A nanobody against L-rhamnose mutarotase, followed mutation by mutation

The target is a bacterial L-rhamnose mutarotase, an enzyme that interconverts the two ring forms (anomers) of the sugar L-rhamnose; the chain used here may be only one domain of it.

Target sequence: MKCYGLTLCLRDDPDAIAAYIQYHQAVWPQVCARIREVGIHTMRIFLRGRRLFMYIETDDAFDLARDFSRVNEDPVSAEWNRLMATLQERAPEANPDEWWAPMELVFDLDWPQHRHGLAQEREPRS

The binder is a nanobody, a single antibody domain that reaches its target mainly through three loops, CDR1, CDR2 and CDR3. Residues are numbered sequentially along each chain, not by an antibody scheme.

Starting nanobody: QVKLEESGGGLVQAGGSLRLSCAASERLTDDDYPAWFRQAPGAEREFVAVIVLRLDGTYYADSVKGRFTISRDNAKVTVYLQMNNLKREDTAVYFCAVNRIIGRGGDERLKVYWGQGTQVTVSS

Here is the predicted structure of the unmutated complex.
């Protein structure tokens, strides 16, 4: 299982922000199915002000650059994302070729260097 | 500017049917997403159904799938919600909405037009 963080902004328009929240109360079922089909098992989107943060968990074989864009090969998902794009804008930090911009993982509590005295591993068995 | 006027709400017994209508002040186009939402007392407004006119497709919330049908007339000036096998949990104010994409050239925006709402009450 892999995880990723991505960021995007909503347009600076209270109506756009409200519409985004309302649509995400019940995302079209074929969109949800397509997200799972490309290898995404968990998707949570958080909002503060106009900034969105997306957290996803994926299959081990999932590759963000290759597979994330394949959502739009489904026509229903493409139409959903066309609608969503009317409410959104690229984050200031995003590259020109990015919409949802990938974020760097800068801390993981479970990195081996952070496991101070937690694990007492027994010797391997033949 | 699109004005929307809902009608057809009322009191109905559980298991019964109602048909809501939403008259739009102008013809809807492939840039429009006519929809129904509902809001029960003390709850957040929730999505019910939408027509994606460009794809000629309809989509529903799981709670109403198989019981409700969204449709429109041939002139694309009226949107309907046929509600069958109504349940007590369907009691809410139902809102017609038209989400319209406006603008061109990669600077498209969404304009949302709302009706005033019509009450649906399902009795036991």
């Amino acid at each position: 299982m892999k995880c990723y963080g991505l960021t995007l902004c909503l347009r600076d328009d209270p109506d756009a922000i409200a519409a985004y929240i309302q649509y995400h109360q019940a995302v079209w079922p074929q969109v949800c199915a397509r997200i799972r089909e490309v290898g995404i098992h968990t998707m949570r989107i958080f909002l503060r002000g106009r900034r969105l943060f997306m957290y996803i968990e994926t299959d081990d074989a999932f590759d963000l650059a290759r597979d994330f864009s394949r959502v739009n090969e489904d026509p229903v998902s493409a139409e959903w994302n066309r609608l969503m794009a009317t409410l959104q804008e690229r984050a200031p930090e995003a590259n020109p070729d990015e919409w949802w911009a990938p974020m760097e993982l800068v801390f993981d509590l479970d990195w081996p260097q952070h496991r101070h005295g937690l694990a007492q591993e027994r010797e391997p068995r033949s | 500017q699109v004005k929307l006027e809902e009608s057809g709400g009322g009191l109905v017994q559980a298991g019964g049917s109602l048909r809501l209508s939403c008259a739009a002040s102008e013809r809807l186009t492939d840039d429009d997403y006519p929809a129904w939402f509902r809001q029960a007392p003390g709850a957040e407004r929730e999505f019910v159904a939408v027509i994606v006119l460009r794809l000629d497709g309809t989509y529903y919330a799981d709670s109403v799938k198989g019981r409700f049908t969204i449709s429109r007339d041939n002139a694309k000036v009226t949107v309907y919600l046929q509600m069958n096998n109504l349940k007590r949990e369907d009691t809410a104010v139902y809102f017609c909405a038209v989400n319209r994409i406006i603008g061109r050239g990669g600077d498209e925006r969404l304009k949302v037009y709302w009706g005033q709402g019509t009450q649906v009450t399902v009795s036991s």

The site on the target is mostly helical, with loops at its edges. It mixes oily residues (V76, L83, A85, L87), aromatic ones (Y23, W28, W99) and charged ones, both basic (R11, R82, R90) and acidic (D15, E79, E89). A binder therefore has to cover greasy patches while putting the right charges in the right places.

Every structure here is modelled, and "better" or "worse" reflects how good an interface is predicted to be, not an affinity anyone has measured.

In the starting design, CDR1 contributes D31, in a salt bridge with target R82, and Y33, which lies against W28, E79 and L83 and hydrogen-bonds to E79 and R82. From CDR2, V52 covers W28 and E79, L55 rests on E79, and R54 sits near R82, a like charge. In CDR3, N99 meets Y23, I101 meets T86, D107 forms a salt bridge with R11, and L110 covers L83 and L87. This design is the first template, and each round is judged against the template of the moment.

The first round makes the mutation I101->R in CDR3. It underperforms the template by a wide margin in silico, so the template stays. The isoleucine rests against T86, whereas the model finds no reliable placement for the arginine variant. A likely reason is that a long, charged side chain replaces a compact oily one in a region that already holds the basic R82.

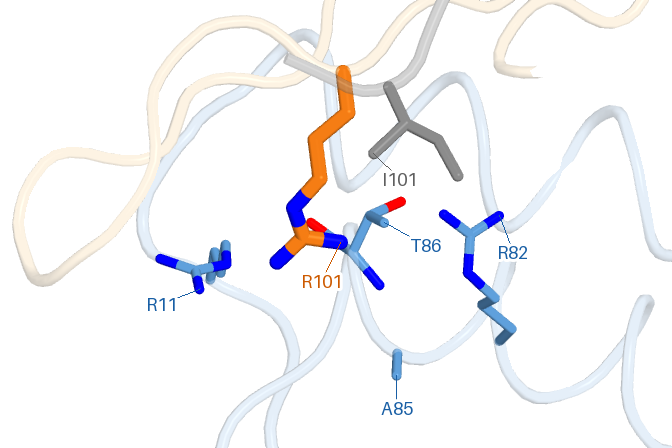
I101->R, laid onto the earlier design's pose near R11, R82, A85 and T86, with the old side chain in gray, the new one in orange and the target in blue. Dashes in these pictures mark polar contacts in a single prediction; some don't hold up in repeat predictions, and the text doesn't count them.

The next round pairs Y33->H in CDR1 with R54->Y in CDR2. Together they are predicted to be strongly harmful, and the template is kept. Y33 brings both an aromatic surface and hydrogen bonds to E79 and R82, while R54 merely sits near R82. Histidine is smaller than tyrosine and may cover less of W28 and L83, but the pair was not separated and the variant's pose is uncertain, so neither mutation can be singled out.

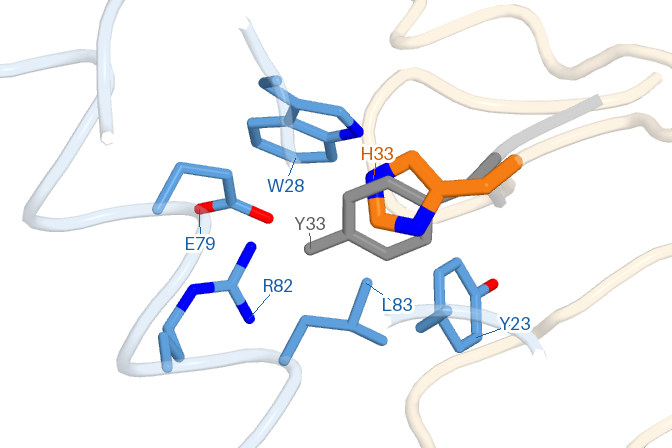
Y33->H beside target residues Y23, W28, E79, R82 and L83.

R54->E comes next, together with D107->V in CDR3. In silico this double mutant falls far short of the template, which carries on unchanged. On charge alone, glutamate near R82 looks attractive, but valine at 107 cannot keep the salt bridge that D107 makes with R11. That loss may contribute; with two mutations and no dependable pose, the cause stays open.

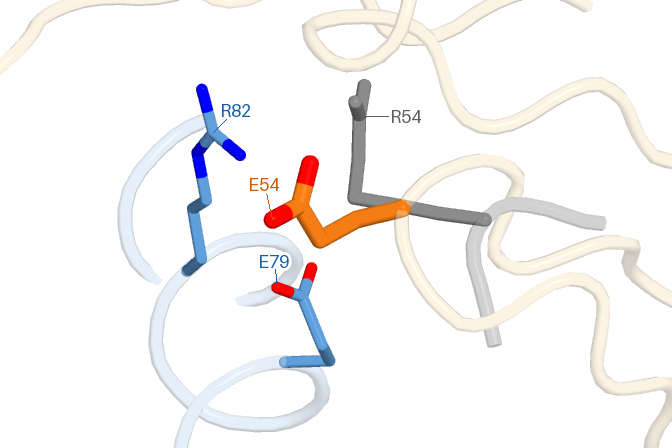
R54->E near target residues E79 and R82.

The following round changes one CDR3 residue, E108->I. It is predicted to be very harmful, and the template stands. In the template, the backbone of E108 hydrogen-bonds to R11. Isoleucine also has a backbone, so that contact alone does not explain the drop; losing a negative charge close to the basic R11 may matter more. No trustworthy pose of the variant is available to check this.

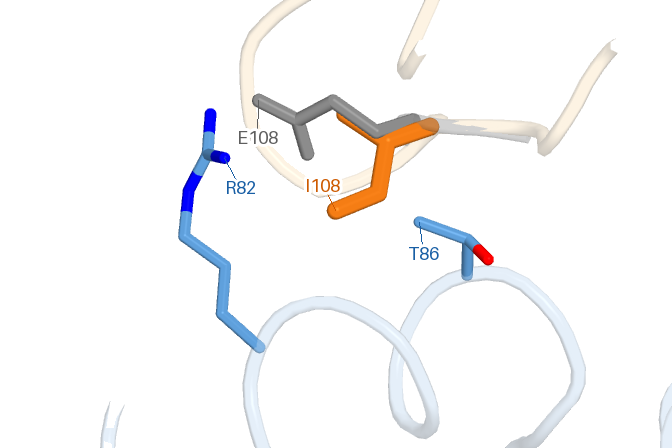
E108->I with target residues R82 and T86.

Now V52->I, in CDR2. This mutation is predicted to be harmless: it performs about as well as the template, which is retained. Valine lies against W28 and E79, and isoleucine does the same. The two are both oily and differ by a single carbon, which probably explains why so little changes.

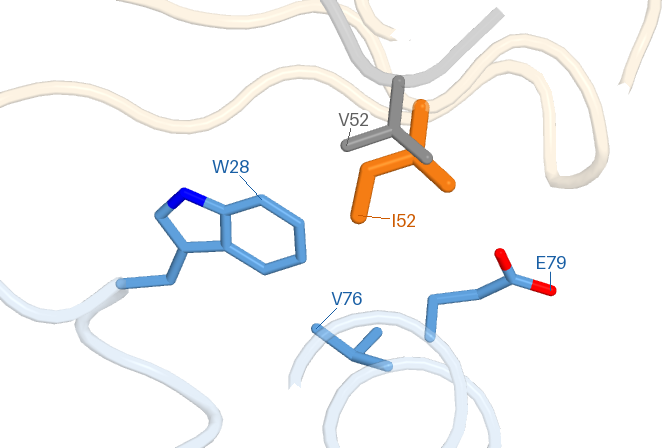
V52->I against target residues W28, V76 and E79.

The next round combines G57->K in CDR2 with D107->S in CDR3. The pair outperforms the template by a wide margin in silico and becomes the new template. G57 had no steady contact with the target, while K57 lies along V76. D107 gives up its salt bridge with R11, and S107 makes no lasting contact in its place. Nearby, Y59 trades Q30 for P29. The added contact at 57 may help, but the mutations were never tested apart, so the gain belongs to the pair.

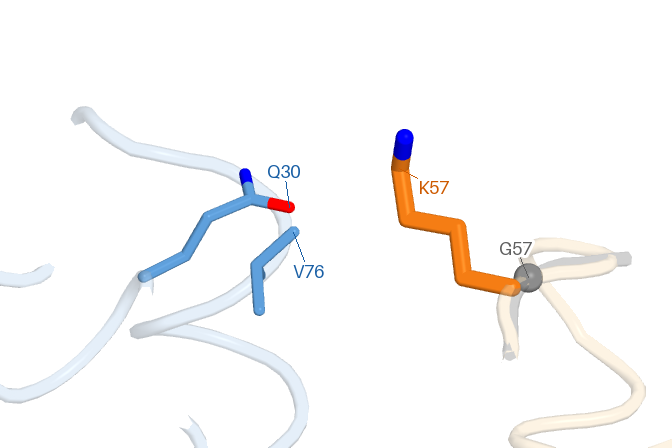
G57->K near target residues Q30 and V76.

On this new template, Y33->D is made together with E108->G. The double mutant is predicted to be strongly harmful, and the template does not change. Y33 still covers W28, E79 and L83 and bonds to E79 and R82; E108 only grazes T86. Aspartate lacks the aromatic ring and puts a negative charge near the acidic E79, a plausible problem, though the glycine could share the blame and the pose is not reliable.

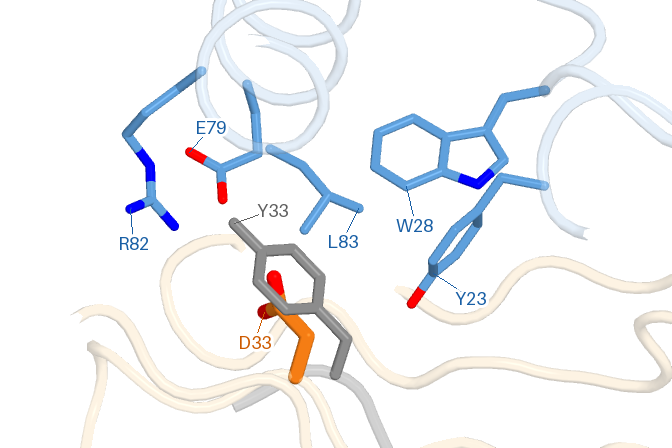
Y33->D beside target residues Y23, W28, E79, R82 and L83.

L110->W, in CDR3, is the next mutation. It underperforms by a wide margin in silico, leaving the template in place. Leucine covers L83 and L87; tryptophan instead meets R11, T86 and W99, and the whole binder shifts. The shift brings new contacts, including a salt bridge from the binder's R45 to D15, but N99 loses its hydrogen bond to Y23. Tryptophan is much bulkier than leucine, so it probably cannot take over the same space.

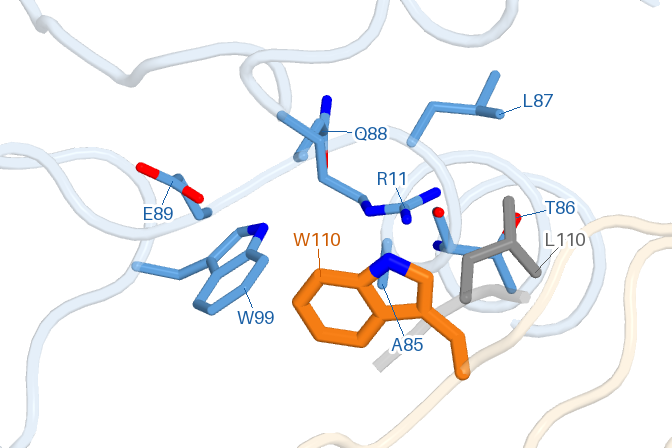
L110->W near target residues R11, A85, T86, L87, Q88, E89 and W99, with the old binder laid onto the new pose.

The round after that takes L55->N in CDR2. It is predicted to be very harmful, and the template is kept. L55 rests on V76 and E79. Asparagine is close to leucine in size but polar, so it likely makes a poorer partner for the oily V76. The model offers no firm placement for the variant.

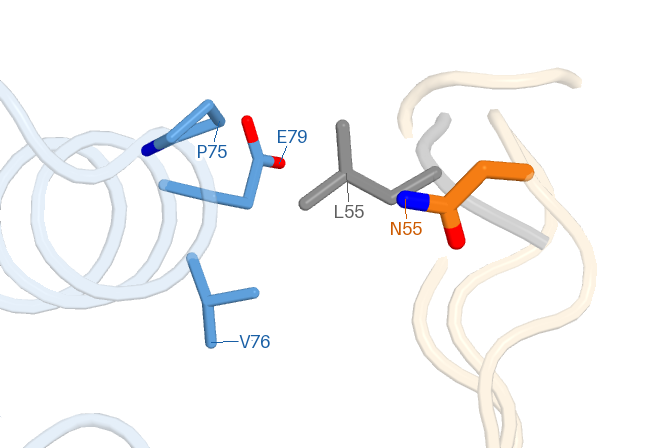
L55->N, laid onto the earlier design's pose, with target residues P75, V76 and E79.

I101->R returns, this time on the current template. Again it falls far below the template in silico, and nothing is carried forward. Here I101 has a broader footing than in the starting design, touching R82, L83 and T86. An arginine would bring positive charge next to R82 and give up a compact oily contact with L83, which plausibly explains the repeated result, although this variant's pose is also unsettled.

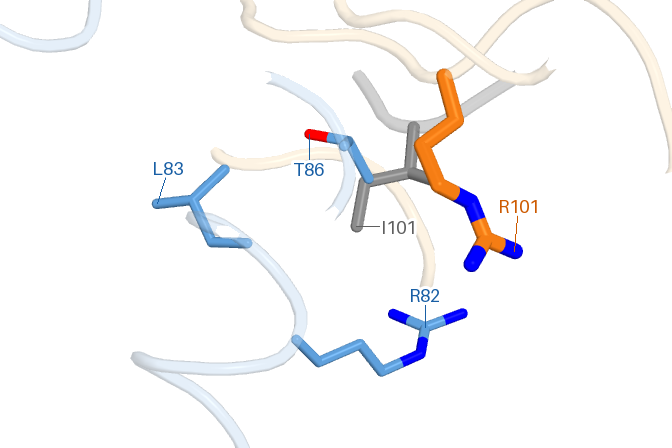
I101->R on the current template, with target residues R82, L83 and T86.

Two CDR1 mutations come together next, D31->N and Y33->D. The pair is predicted to be strongly harmful, so the template remains. D31 forms a salt bridge with R82, which a neutral asparagine cannot make, and Y33 supplies the aromatic surface and hydrogen bonds already described. Either loss could matter; the round cannot say which matters more.

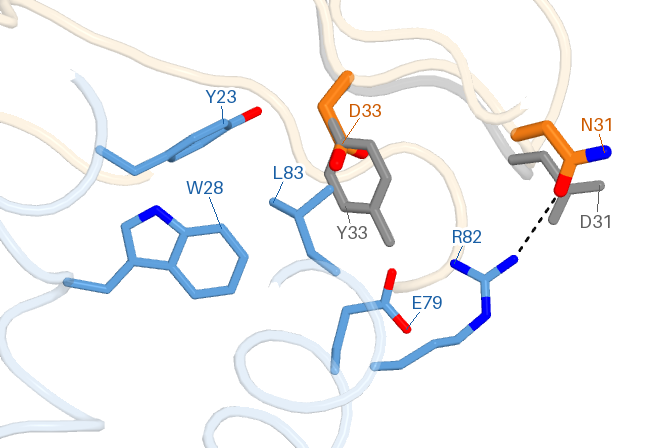
D31->N/Y33->D with target residues Y23, W28, E79, R82 and L83.

In CDR3, E108->T is then joined to R109->N. This combination does far worse than the template in silico and is dropped. E108 has only a marginal contact with T86, and R109 lies against R11 despite their like charges. Removing that repulsion might have been expected to help, yet the pair fares badly. The contacts do not explain why, and no dependable pose fills the gap.

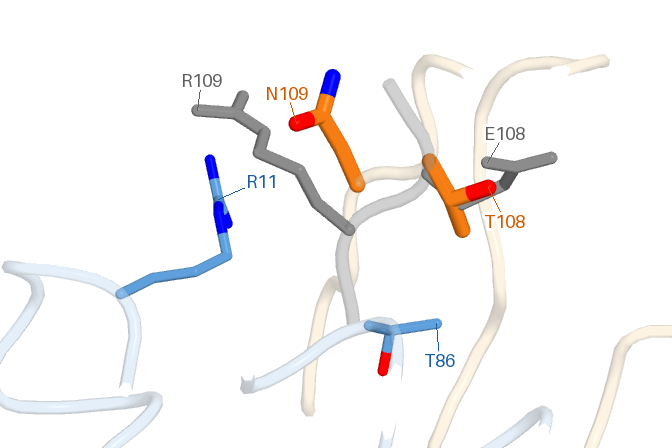
E108->T/R109->N, laid onto the earlier design's pose, near target residues R11 and T86.

Position 110 comes up again with L110->S. This mutation is predicted to be harmful, by a clear but not extreme margin, and the template holds. Serine gives up the leucine's contact with L83 and L87. Its backbone hydrogen-bonds to R11 and its side chain to the backbone of T86, while the binder shifts, Y33 leaves E79 and N99 loses its bond to Y23. Swapping an oily side chain for a polar one may cost more than the new hydrogen bonds return.

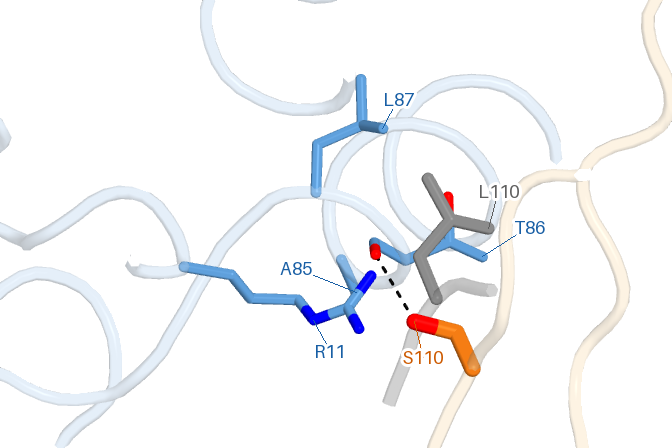
L110->S near target residues R11, A85, T86 and L87, with the old binder laid onto the new pose.

L55->V is next, paired with R109->L. The two together are predicted to be very harmful, and the template is unchanged. Valine stays oily but is shorter than leucine, so it may reach V76 and E79 less well; leucine at 109 removes a positive charge beside R11. With no reliable pose and no separate tests, the result cannot be divided between them.

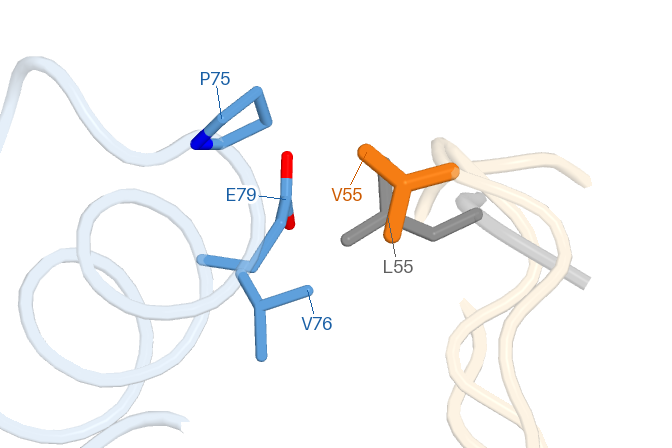
L55->V with target residues P75, V76 and E79.

R109->Y then changes that CDR3 position alone. It underperforms the template by a wide margin in silico and is not kept. R109 lies against R11, an odd pairing of two positive charges, yet a neutral aromatic residue does no better. So the arginine seems to matter for something other than charge attraction to R11, and the contacts do not show what.

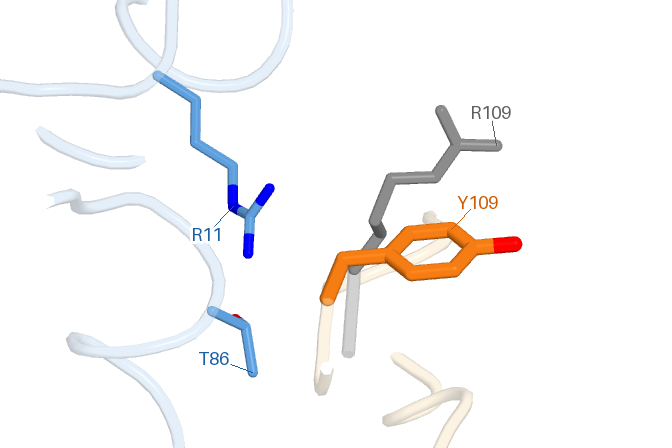
R109->Y near target residues R11 and T86.

Next is I101->W. It is predicted to be harmful, though less severely than arginine at the same position, and the template stays. Tryptophan keeps contact with R82 and T86 but loses L83. The pose shifts, and both the D31 salt bridge with R82 and the N99 hydrogen bond to Y23 disappear. Tryptophan is oily enough for the spot but much larger than isoleucine, and that extra bulk may be what displaces the binder.

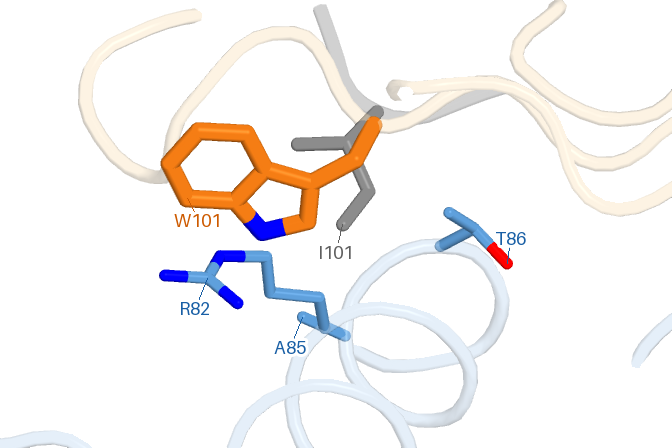
I101->W with target residues R82, A85 and T86, the old binder laid onto the new pose.

D31->W follows in CDR1. In silico it falls well short of the template, which is retained. Aspartate pairs its negative charge with R82; tryptophan is neutral and bulky, so it cannot form that salt bridge. This is the likely reason, although the variant's own contacts are not reliably modelled.

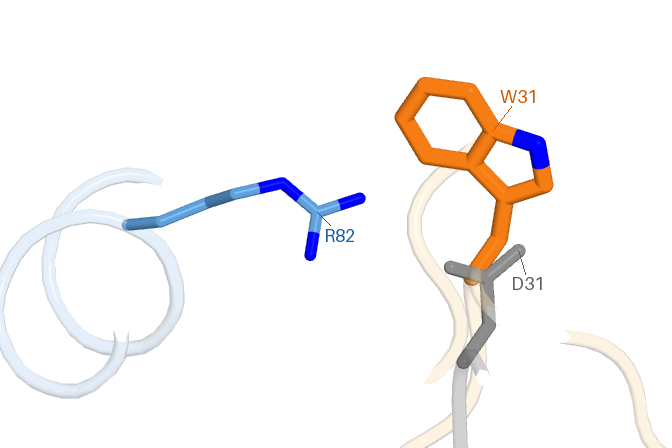
D31->W near target residue R82.

L110->G makes a third change at this CDR3 position. It outperforms the template in silico, by a plain margin, and becomes the new template. The leucine's contact with L83 and L87 goes, and the backbone of G110 hydrogen-bonds to R11. As the pose shifts, Y33 comes against R82 and F37 against A19 and Y23, while D31 loses its salt bridge with R82 and N99 its bond to Y23. Having no side chain, glycine may let the loop settle differently, but serine made the same backbone bond and did worse, so the contacts leave the preference partly unexplained.

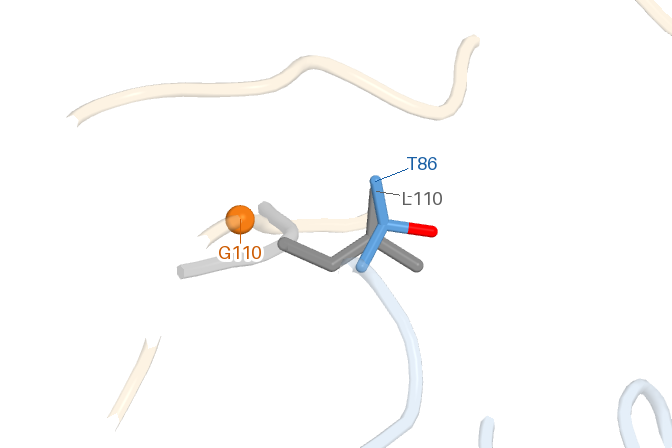
L110->G near target residue T86, with the old binder laid onto the new pose.

The best design overall therefore carries G57->K, D107->S and L110->G, and is predicted to be far better than the starting nanobody.

Final nanobody: QVKLEESGGGLVQAGGSLRLSCAASERLTDDDYPAWFRQAPGAEREFVAVIVLRLDKTYYADSVKGRFTISRDNAKVTVYLQMNNLKREDTAVYFCAVNRIIGRGGSERGKVYWGQGTQVTVSS

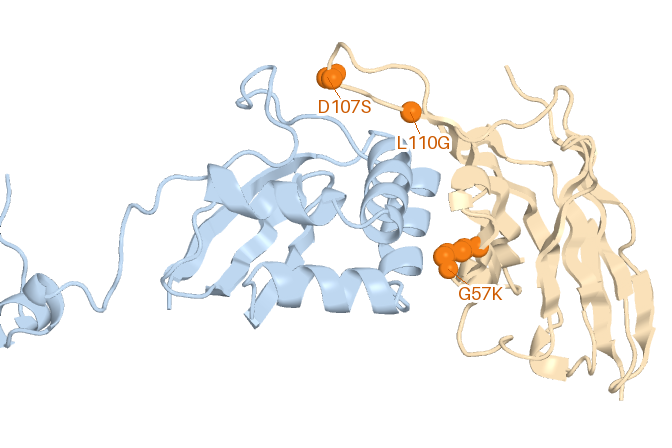
The whole final complex, with the target in pale blue, the binder in pale orange and the side chains that differ from the start as orange spheres.

Its modelled interface is confident, and it shows what the predictions favor against this target. The center, around E79, R82, L83 and T86, wants a tyrosine at Y33 and a compact oily residue at I101. Arginine at 101 does very badly and tryptophan badly, while the replacements for Y33 were always tested alongside another mutation. In CDR2, L55 covers P75, V76 and E79 and should stay oily and full-sized, though the evidence on size comes from a paired round. V52 tolerates valine or isoleucine. K57 lies along V76, and R54 now forms a salt bridge with E79.

Around R11, E108 is worth keeping: its side chain now forms a salt bridge there, and isoleucine fared very badly in its place. R109 also looks worth keeping, now resting on A85 and W99, even though its charge sits near R90. Position 110 favors glycine over leucine, serine or tryptophan. S107 bonds to R90 through its backbone, but its benefit cannot be separated from that of K57.

D31 calls for caution. Replacing it with tryptophan was strongly harmful, yet its salt bridge with R82 is absent from the final model, so its role is less certain than it first appears. In general, the predictions disfavor extra positive charge beside R82, polar residues facing V76, and large aromatics at 101 and 110.